# Side-chain replacements in a minibinder against MutS domain I

The target is the MutS domain I protein from Prevotella.

Target sequence: MSIKEIVEAEKSNTSKIYLYREGLFFRAYEVSAFALCSFVHPFKVIKRQLKVLNGEEVAYVGFPASSEEKYLSGRNIIESDDAHKVIGLADPIDLNAFAEWKQGVELKESAPASCSVPEVMGHCEGNGVLEKLRAFNLANSTPMQCMMFIAQLQEILKGLK

Starting binder sequence: SDELNIPFSPKNKRIMRKFQKQIIKGVDEVEELNDKEFVKDLVKLVIIRLSEILKEAIKDNPLLSMVLKMILQ

Co-folded model of the target and the binder:
């Protein structure tokens, strides 16, 4: 489904959490994002203006697909495939609370995946491995280089607890 | 000429380029979300996904498949 279709469907959402696979992450949008934060886990919320929606503000959250079991264990999963999941909620979602919650989220500009942020980000924990992930040139690697990279990542994981 | 220095096929290079873009976007997302648990989860996901791509890409090469098996133990 396109982002346009997803946002339109959320306008009639009163009782479900819709999750969509986007690369390495599952994402939830709008009412589903609010419900996920309210009933599952208080994920950090991102709000952006989308050009394809004529500048409409869209709030969303996400988590790594590998964390599915952690966050969705015991939930009422009523639809599931590789591209999406639907979680049923026992109670209706409070749409007035959603509107207040969304309004309180700071608008994030539509930045590319560039690191134009000051070096402050370089002082966060885990930055060393994130820099290695960003820097490794998979597109010009060999199978052996990828295997050595896996071994390196495995060693780093041991140090991360 | 080392049998272990065989490059990826053009098809698999294309797959790796797409995966590299996903990794970079995932890194940006982890930095944006600023959640330490997500760093570990992303690294695990990259290992799993890269291993899956490699297994398929080298399935007809017994030497490389053996090396990958040893690394993943």
């Amino acid at each position: 489904m396109s982002i346009k279709e997803i946002v339109e469907a959320e306008k009639s959402n009163t009782s479900k959490i819709y999750l969509y696979r986007e690369g390495l992450f599952f994402r939830a949008y709008e009412v589903s994002a609010f419900a996920l934060c309210s009933f599952v886990h208080p994920f950090k919320v991102i709000k952006r203006q989308l050009k394809v929606l004529n500048g409409e503000e869209v709030a969303y959250v996400g988590f790594p697909a590998s964390s599915e079991e952690k966050y969705l264990s015991g939930r009422n999963i009523i639809e599931s495939d590789d591209a999406h999941k639907v979680i049923g909620l026992a109670d209706p979602i409070d749409l007035n609370a959603f509107a207040e919650w969304k309004q309180g989220v700071e608008l994030k500009e539509s930045a590319p995946a560039s690191c134009s942020v000051p070096e402050v980000m370089g002082h966060c924990e885990g930055n060393g491995v994130l820099e290695k992930l960003r820097a490794f040139n998979l597109a010009n690697s060999t199978p052996m280089q990828c295997m050595m990279f896996i071994a390196q990542l495995q060693e780093i994981l041991k140090g991360l607890k | 000429s080392d049998e272990l220095n065989i490059p990826f096929s053009p098809k698999n290079k294309r797959i790796m380029r797409k995966f590299q873009k996903q990794i970079i976007k995932g890194v940006d997302e982890v930095e944006e979300l600023n959640d330490k648990e997500f760093v570990k989860d992303l690294v695990k996901l990259v290992i799993i996904r890269l291993s899956e791509i490699l297994k398929e890409a080298i399935k007809d090469n017994p030497l490389l498949s053996m090396v990958l098996k040893m690394i993943l133990q």

None of these binders has been made or tested, so every structure and binding effect is a prediction.

## Round 1: I23V

If the starting binder is edited by I23V, it is predicted to bind about as strongly. Ile23, in the binder's first helix, rests against target Leu133. Valine is a carbon shorter, yet keeps that contact and also meets target Leu138. Either branched side chain appears to suit this nonpolar patch. The starting design remains the reference, the best design so far and the basis for the next replacement.

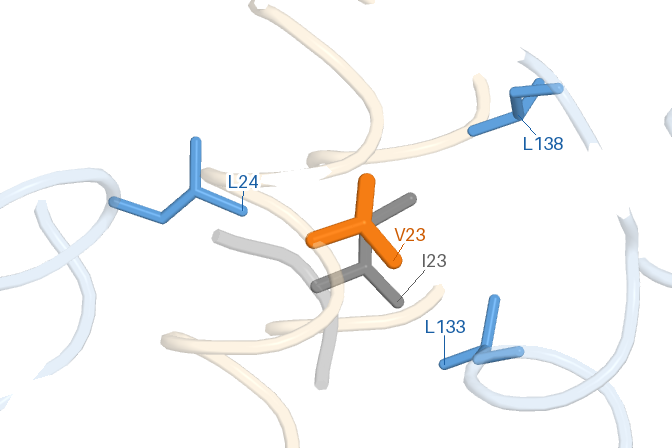
Binder replacement I23V, with the old side chain in gray, the new one in orange, and target Leu24, Leu133 and Leu138 in blue. In every panel, a dashed line is a polar contact in that particular model; only those that persist from model to model count as bonds in the text.

## Round 2: I23V + L42F + L45A

Applied to the reference, I23V + L42F + L45A is predicted to favor binding. In the binder's second helix, Leu42 contacts only target Leu133, whereas Phe42 also reaches Leu24, Phe25 and Leu130. Ala45 gives up the leucine's packing against target Leu24 and Ser66, and Val23 behaves as before.

The aromatic ring plausibly fills a hydrophobic space that leucine leaves partly empty, although its effect cannot be separated from that of the smaller residue at 45. All three replacements enter the reference.

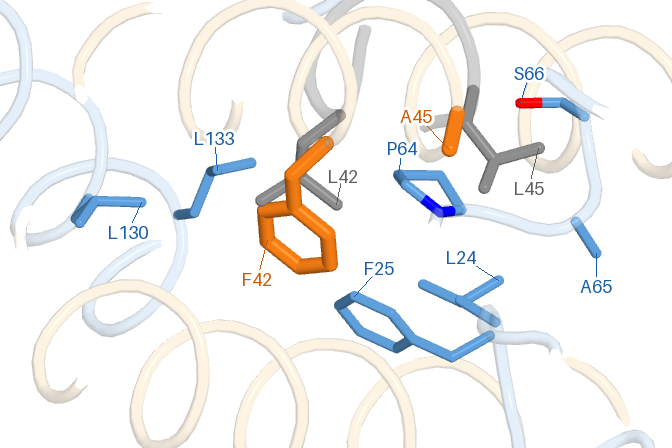
L42F and L45A beside target Leu24, Phe25, Pro64, Ser66, Leu130 and Leu133.

## Round 3: V23L + E32V + F38W

Against the target, V23L + E32V + F38W makes for a worse predicted binder. Leu23 keeps the valine's partners. Further along the first helix, Val32 touches target Lys108 but cannot form the glutamate's salt bridge to Arg48. In the second helix, Trp38 retains target Phe25, Gly62 and Phe63 while losing Phe43 and Pro64. The missing charge, the bulkier ring or both may be responsible, and the reference stands.

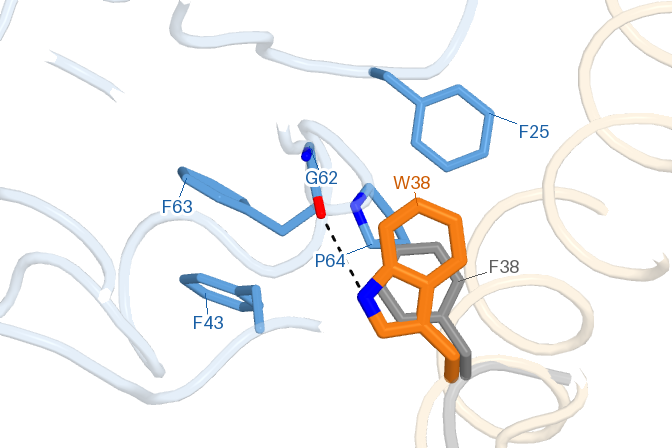
F38W among target Phe25, Phe43, Gly62, Phe63 and Pro64.

## Round 4: I6V + P7V + L50Y

For this binder, I6V + P7V + L50Y is expected to hinder binding. In the binder's opening loop, Val6 makes firmer contact with target Pro143, and position 7 stays peripheral. Leu50, in the second helix, lies against target Leu138, Cys146 and Ile150; tyrosine keeps these and adds Phe149.

An added contact need not mean a better fit. A large ring with a polar hydroxyl may sit poorly in this nonpolar site, though the loop changes could also contribute. None is kept.

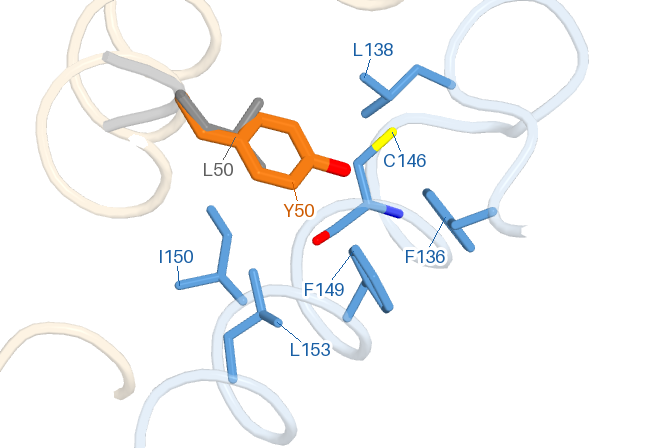
L50Y with target Leu138, Cys146, Phe149 and Ile150.

## Round 5: D35S

With D35S, the binder is predicted to hold the target about as strongly. Asp35, in the loop between the first two helices, leans on target Lys44, while serine finds no stable partner. Binder Glu29 and Val30 gain contact with target Phe25, and binder Glu32 with target Ile46, which may offset the loss. The reference keeps Asp35.

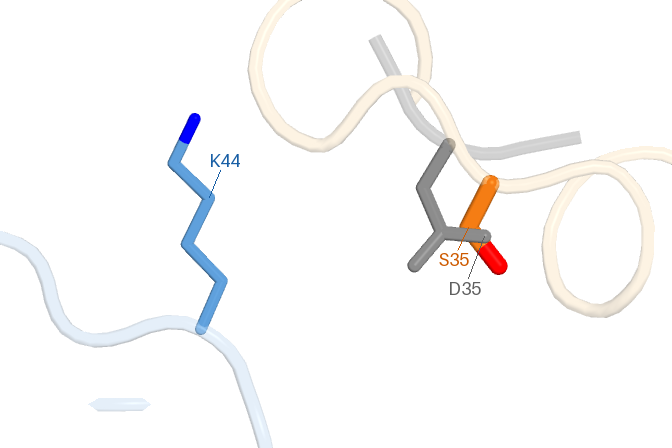
D35S near target Lys44.

## Round 6: P7L + Q20I + F42W

Introduced into the reference, P7L + Q20I + F42W disfavors predicted binding. Leu7, like proline, only grazes the target. Ile20 in the first helix stays against target Leu138 and Ala139 but lacks the amide that hydrogen-bonds to Asn137. Trp42 keeps target Phe25, Leu130 and Leu133 but loses Leu24, and binder Phe19 loses target Leu24 and Leu138.

Tryptophan may be large enough to disturb its neighbors, but the lost hydrogen bond is another candidate. The set is discarded.

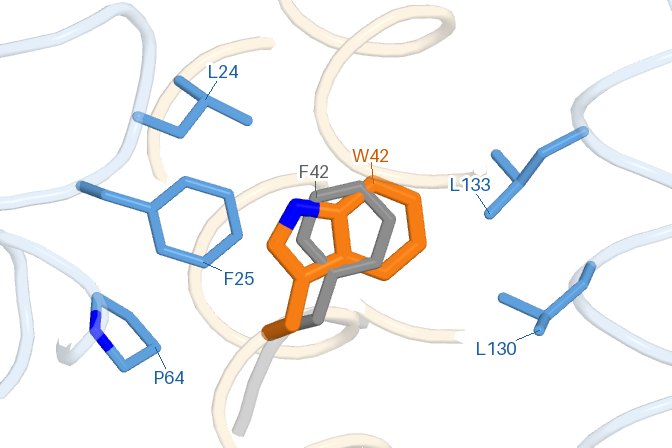
F42W among target Leu24, Phe25, Pro64, Leu130 and Leu133.

## Round 7: V39A

V39A makes for a better predicted binder against this target. Val39, in the second helix, touches target Gly126 and Leu130, whereas alanine has no lasting target contact. Elsewhere, binder Ile24 comes against target Arg134.

The contacts alone do not clearly explain the gain. Alanine favors a helix more than β-branched valine does, and it may also relieve crowding. Ala39 joins the reference.

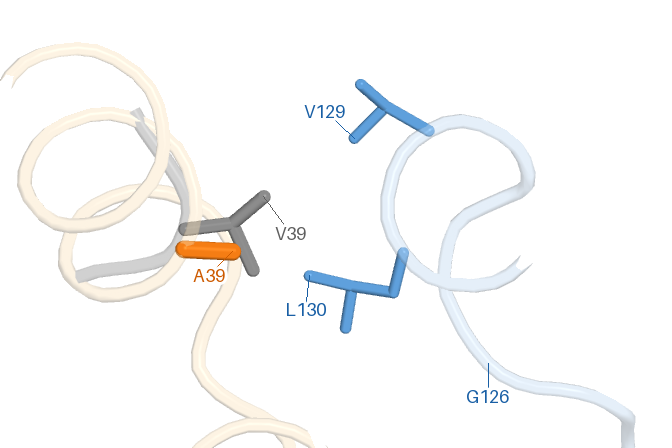
V39A opposite target Gly126, Val129 and Leu130.

## Round 8: I58T

For this binder, I58T is computed to be roughly binding-neutral. Ile58, late in the second helix, sits against target Pro143 and Met147, which the smaller, more polar threonine only brushes. These contacts seem to contribute little. Ile58 is retained.

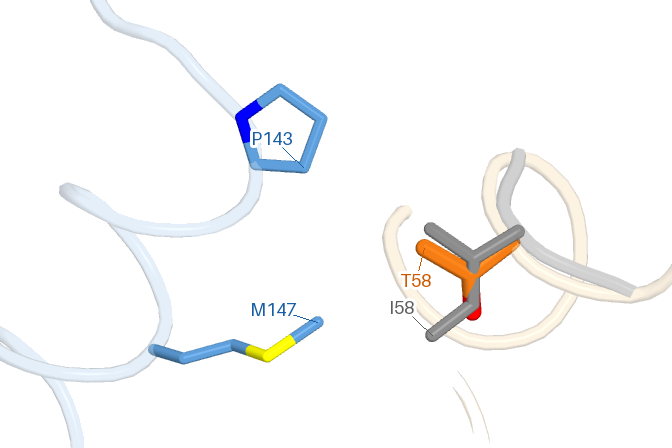
I58T beside target Pro143 and Met147.

## Round 9: L33Q

If the reference receives L33Q, it is expected to bind about as well. At the end of the first helix, Leu33 contacts target Ile46. Glutamine instead lies along target Lys44 and hydrogen-bonds to its backbone. Binder Asp41 gains hydrogen bonds to target Ser66 and Ser67, while binder Glu32 loses its salt bridge to target Arg48. Gains and losses may cancel, and Leu33 stays.

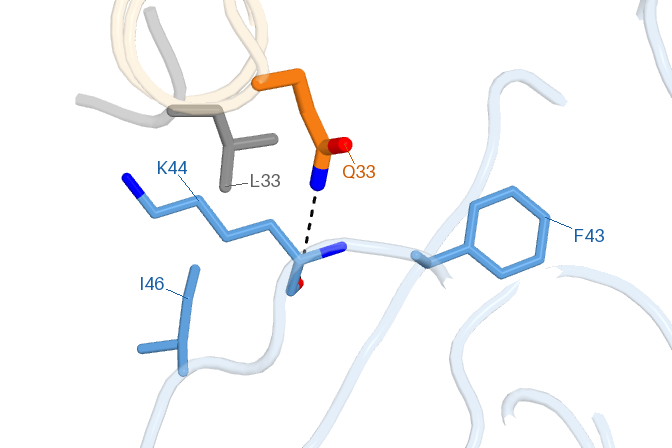
L33Q with target Phe43, Lys44 and Ile46.

## Round 10: Q22E + F38Y + S51G

Applied to the reference, Q22E + F38Y + S51G strongly disfavors predicted binding. Glu22 in the first helix still meets target Gly23, and position 51 still just skims target Ile150. Tyr38 keeps target Phe25, Gly62 and Phe63 but loses Pro64.

Such modest shifts hardly explain so large a drop. Possible costs include a new charge at the interface, a partly buried hydroxyl and a flexible glycine within the second helix. The reference is unchanged.

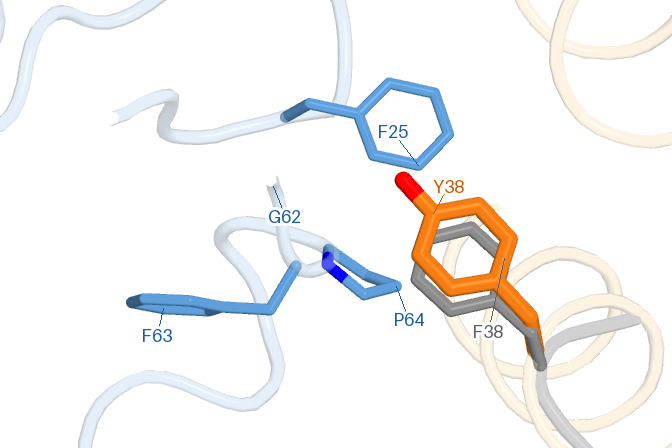
F38Y against target Phe25, Gly62, Phe63 and Pro64.

## Round 11: V23I + F38S + R49K

Against the target, V23I + F38S + R49K yields a far worse predicted binder. Ile23 reverses a replacement that is neutral in round 1. In the second helix, Lys49 loosens the arginine's contact with target Leu24. Ser38 loses the ring's packing against target Phe25, Gly62 and Phe63 and scarcely reaches Pro64. Removing the ring is the likeliest cause, though this round does not isolate it. Nothing is carried forward.

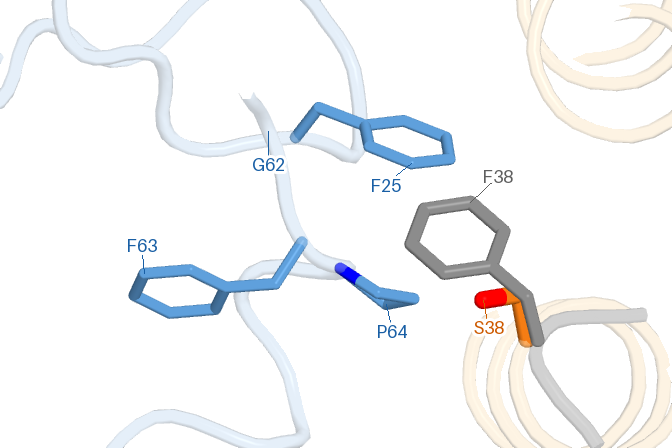
F38S with target Phe25, Gly62, Phe63 and Pro64.

## Round 12: F38Y

On its own, F38Y is predicted to hinder binding. Tyrosine preserves the phenylalanine's contacts and adds a hydrogen bond to the backbone of target Gly62. That bond may not repay the cost of stripping water from the hydroxyl. The drop is smaller than in round 10, suggesting that Q22E, S51G or both add to the loss there. The reference keeps Phe38.

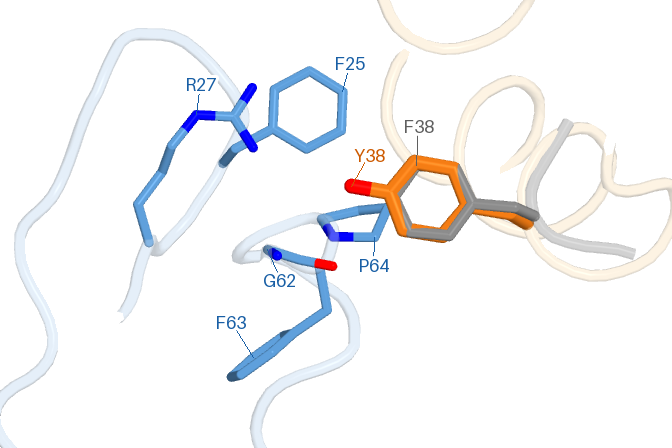
F38Y beside target Phe25, Arg27, Gly62, Phe63 and Pro64.

## Round 13: R49E

Edited by R49E, the binder is predicted to bind about as strongly. Glutamate lies against target Leu24 as arginine does, despite the opposite charge. The contact probably depends on the side chain's carbon stem more than its tip, which also makes R49K a less likely cause of the loss in round 11. Arg49 remains.

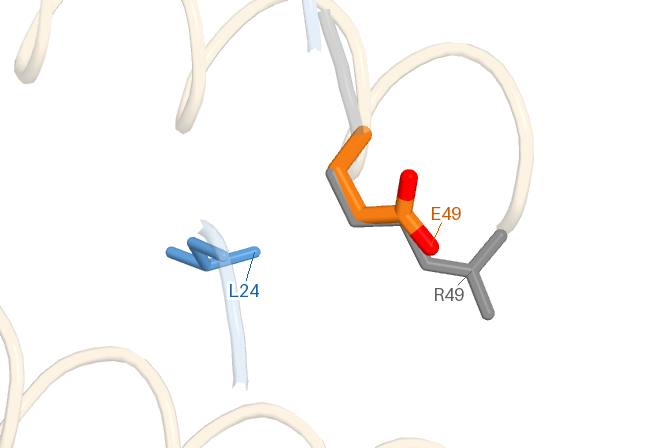
R49E next to target Leu24.

## Round 14: F8V

In the reference, F8V is modeled as about binding-neutral. Phe8, in the opening loop, spreads over target Ser141, Thr142, Pro143 and Cys146, of which valine keeps only Pro143. Binder Gln20 meanwhile trades its hydrogen bond to target Asn137 for bonds to the backbone of Leu138 and Ala139. This ring appears more dispensable than its broad contact suggests, but without a gain the reference keeps Phe8.

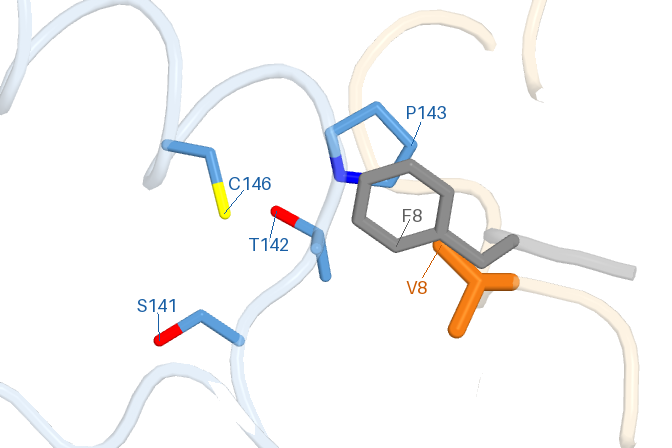
F8V with target Ser141, Thr142, Pro143 and Cys146.

## Round 15: P7A + K40I + I71S

P7A + K40I + I71S makes for a better predicted binder. Ala7 remains at the margin of the interface. In the second helix, Ile40 keeps target Leu160 but loses the lysine's contact with Leu157 and its hydrogen bond to the backbone of Lys161. In the third helix, Ser71 gives up packing against target Met147, Ile150 and Ala151, along with a backbone hydrogen bond to Gln154.

Elsewhere, binder Glu37 gains a hydrogen bond to target His41, and binder Gln22 and Ala45 meet target Leu24 and Pro64, respectively. Binder Phe38 loses target Gly62, Phe63 and Pro64 but holds Phe25. These mixed changes do not explain the improvement, and no single replacement can be credited. All three enter the reference.

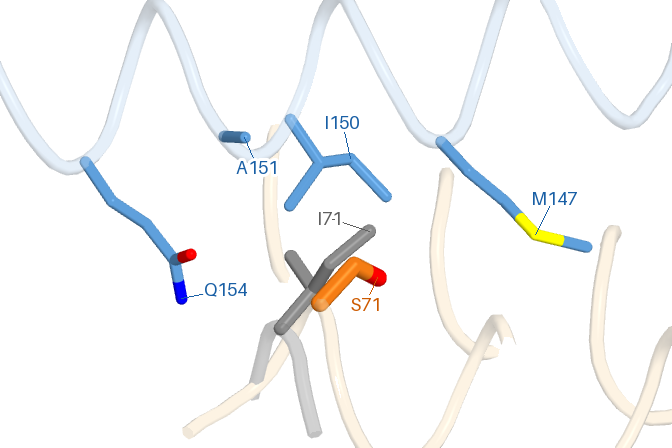
I71S near target Met147, Ile150, Ala151 and Gln154.

## Round 16: E29D + E31D + R49K

For this binder, E29D + E31D + R49K is predicted to hinder binding severely. In the first helix, Asp29 preserves the salt bridge to target Arg27, but Asp31 loses both the glutamate's salt bridge to target Arg134 and its packing against Leu130. Lys49 leaves target Leu24, and binder Lys25 comes close to the like charge of target Arg27.

Every replacement conserves charge, so reach and shape probably matter. Shortening residue 31 is a plausible cause, though it is not examined alone. The set is dropped.

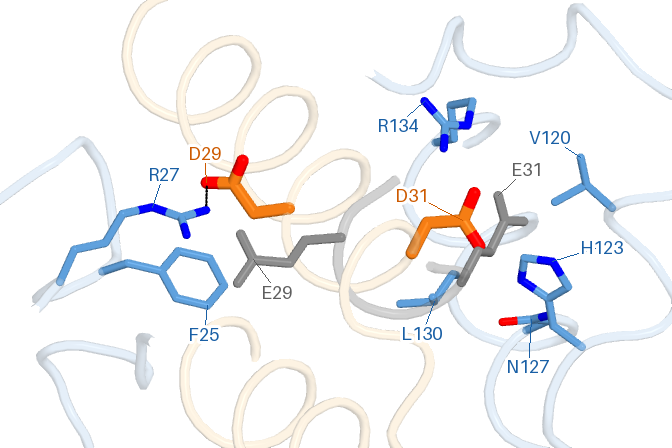
E31D and E29D with target Phe25, Arg27, Asn127, Leu130 and Arg134.

## Round 17: L4V

With L4V, the binder is expected to bind about as strongly. Leucine and valine both touch target Met144 from the opening loop, so the shorter nonpolar side chain seems sufficient. The reference keeps Leu4.

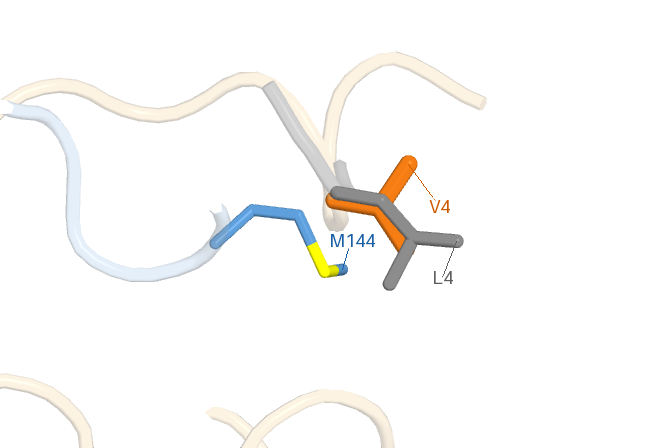
L4V beside target Met144.

## The resulting design and the target's preferences

The best design is the reference from round 15, which carries P7A + I23V + V39A + K40I + L42F + L45A + I71S. It is predicted to bind far better than the starting design, and its interface is modeled with confidence.

Final binder sequence: SDELNIAFSPKNKRIMRKFQKQVIKGVDEVEELNDKEFAIDFVKAVIIRLSEILKEAIKDNPLLSMVLKMSLQ

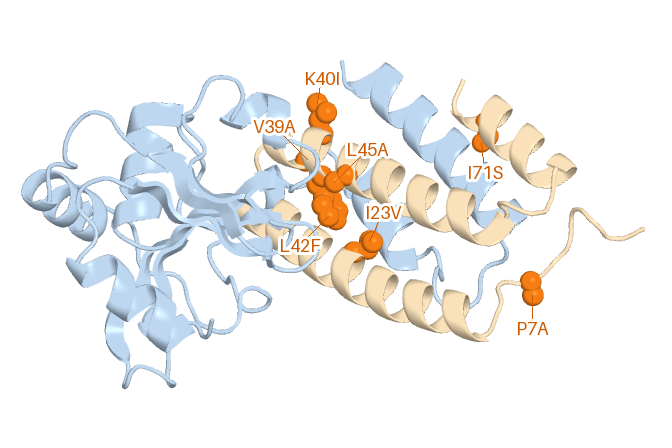
The whole final complex, with the target in pale blue, the binder in pale orange and side chains that differ from the start as orange spheres.

The predictions favor a hydrophobic center with phenylalanine at binder positions 38 and 42, both against target Phe25 and the latter also against Leu133. The evidence is most direct at 38, where tyrosine alone weakens predicted binding. Nearby, they favor valine or isoleucine at binder position 23, a small alanine at 39, and leucine at 50 facing target Leu138, Cys146 and Ile150.

Around this center, the favored design uses long polar side chains. Binder Glu29, Glu31 and Glu32 pair with target Arg27, Arg134 and Arg48, respectively, and binder Gln20 hydrogen-bonds to target Asn137. Binder positions 4, 8, 33, 35, 49 and 58 each tolerate the replacement tried singly, while Ala7, Ile40 and Ser71 are favored as a group.

Besides tyrosine at 38, the predictions argue against serine there, tryptophan at 38 or 42, tyrosine at 50, and shortening or removing the binder's polar links to the target. They also cast doubt on glutamate at 22 and glycine at 51. These further cautions all come from combined replacements and are correspondingly less certain.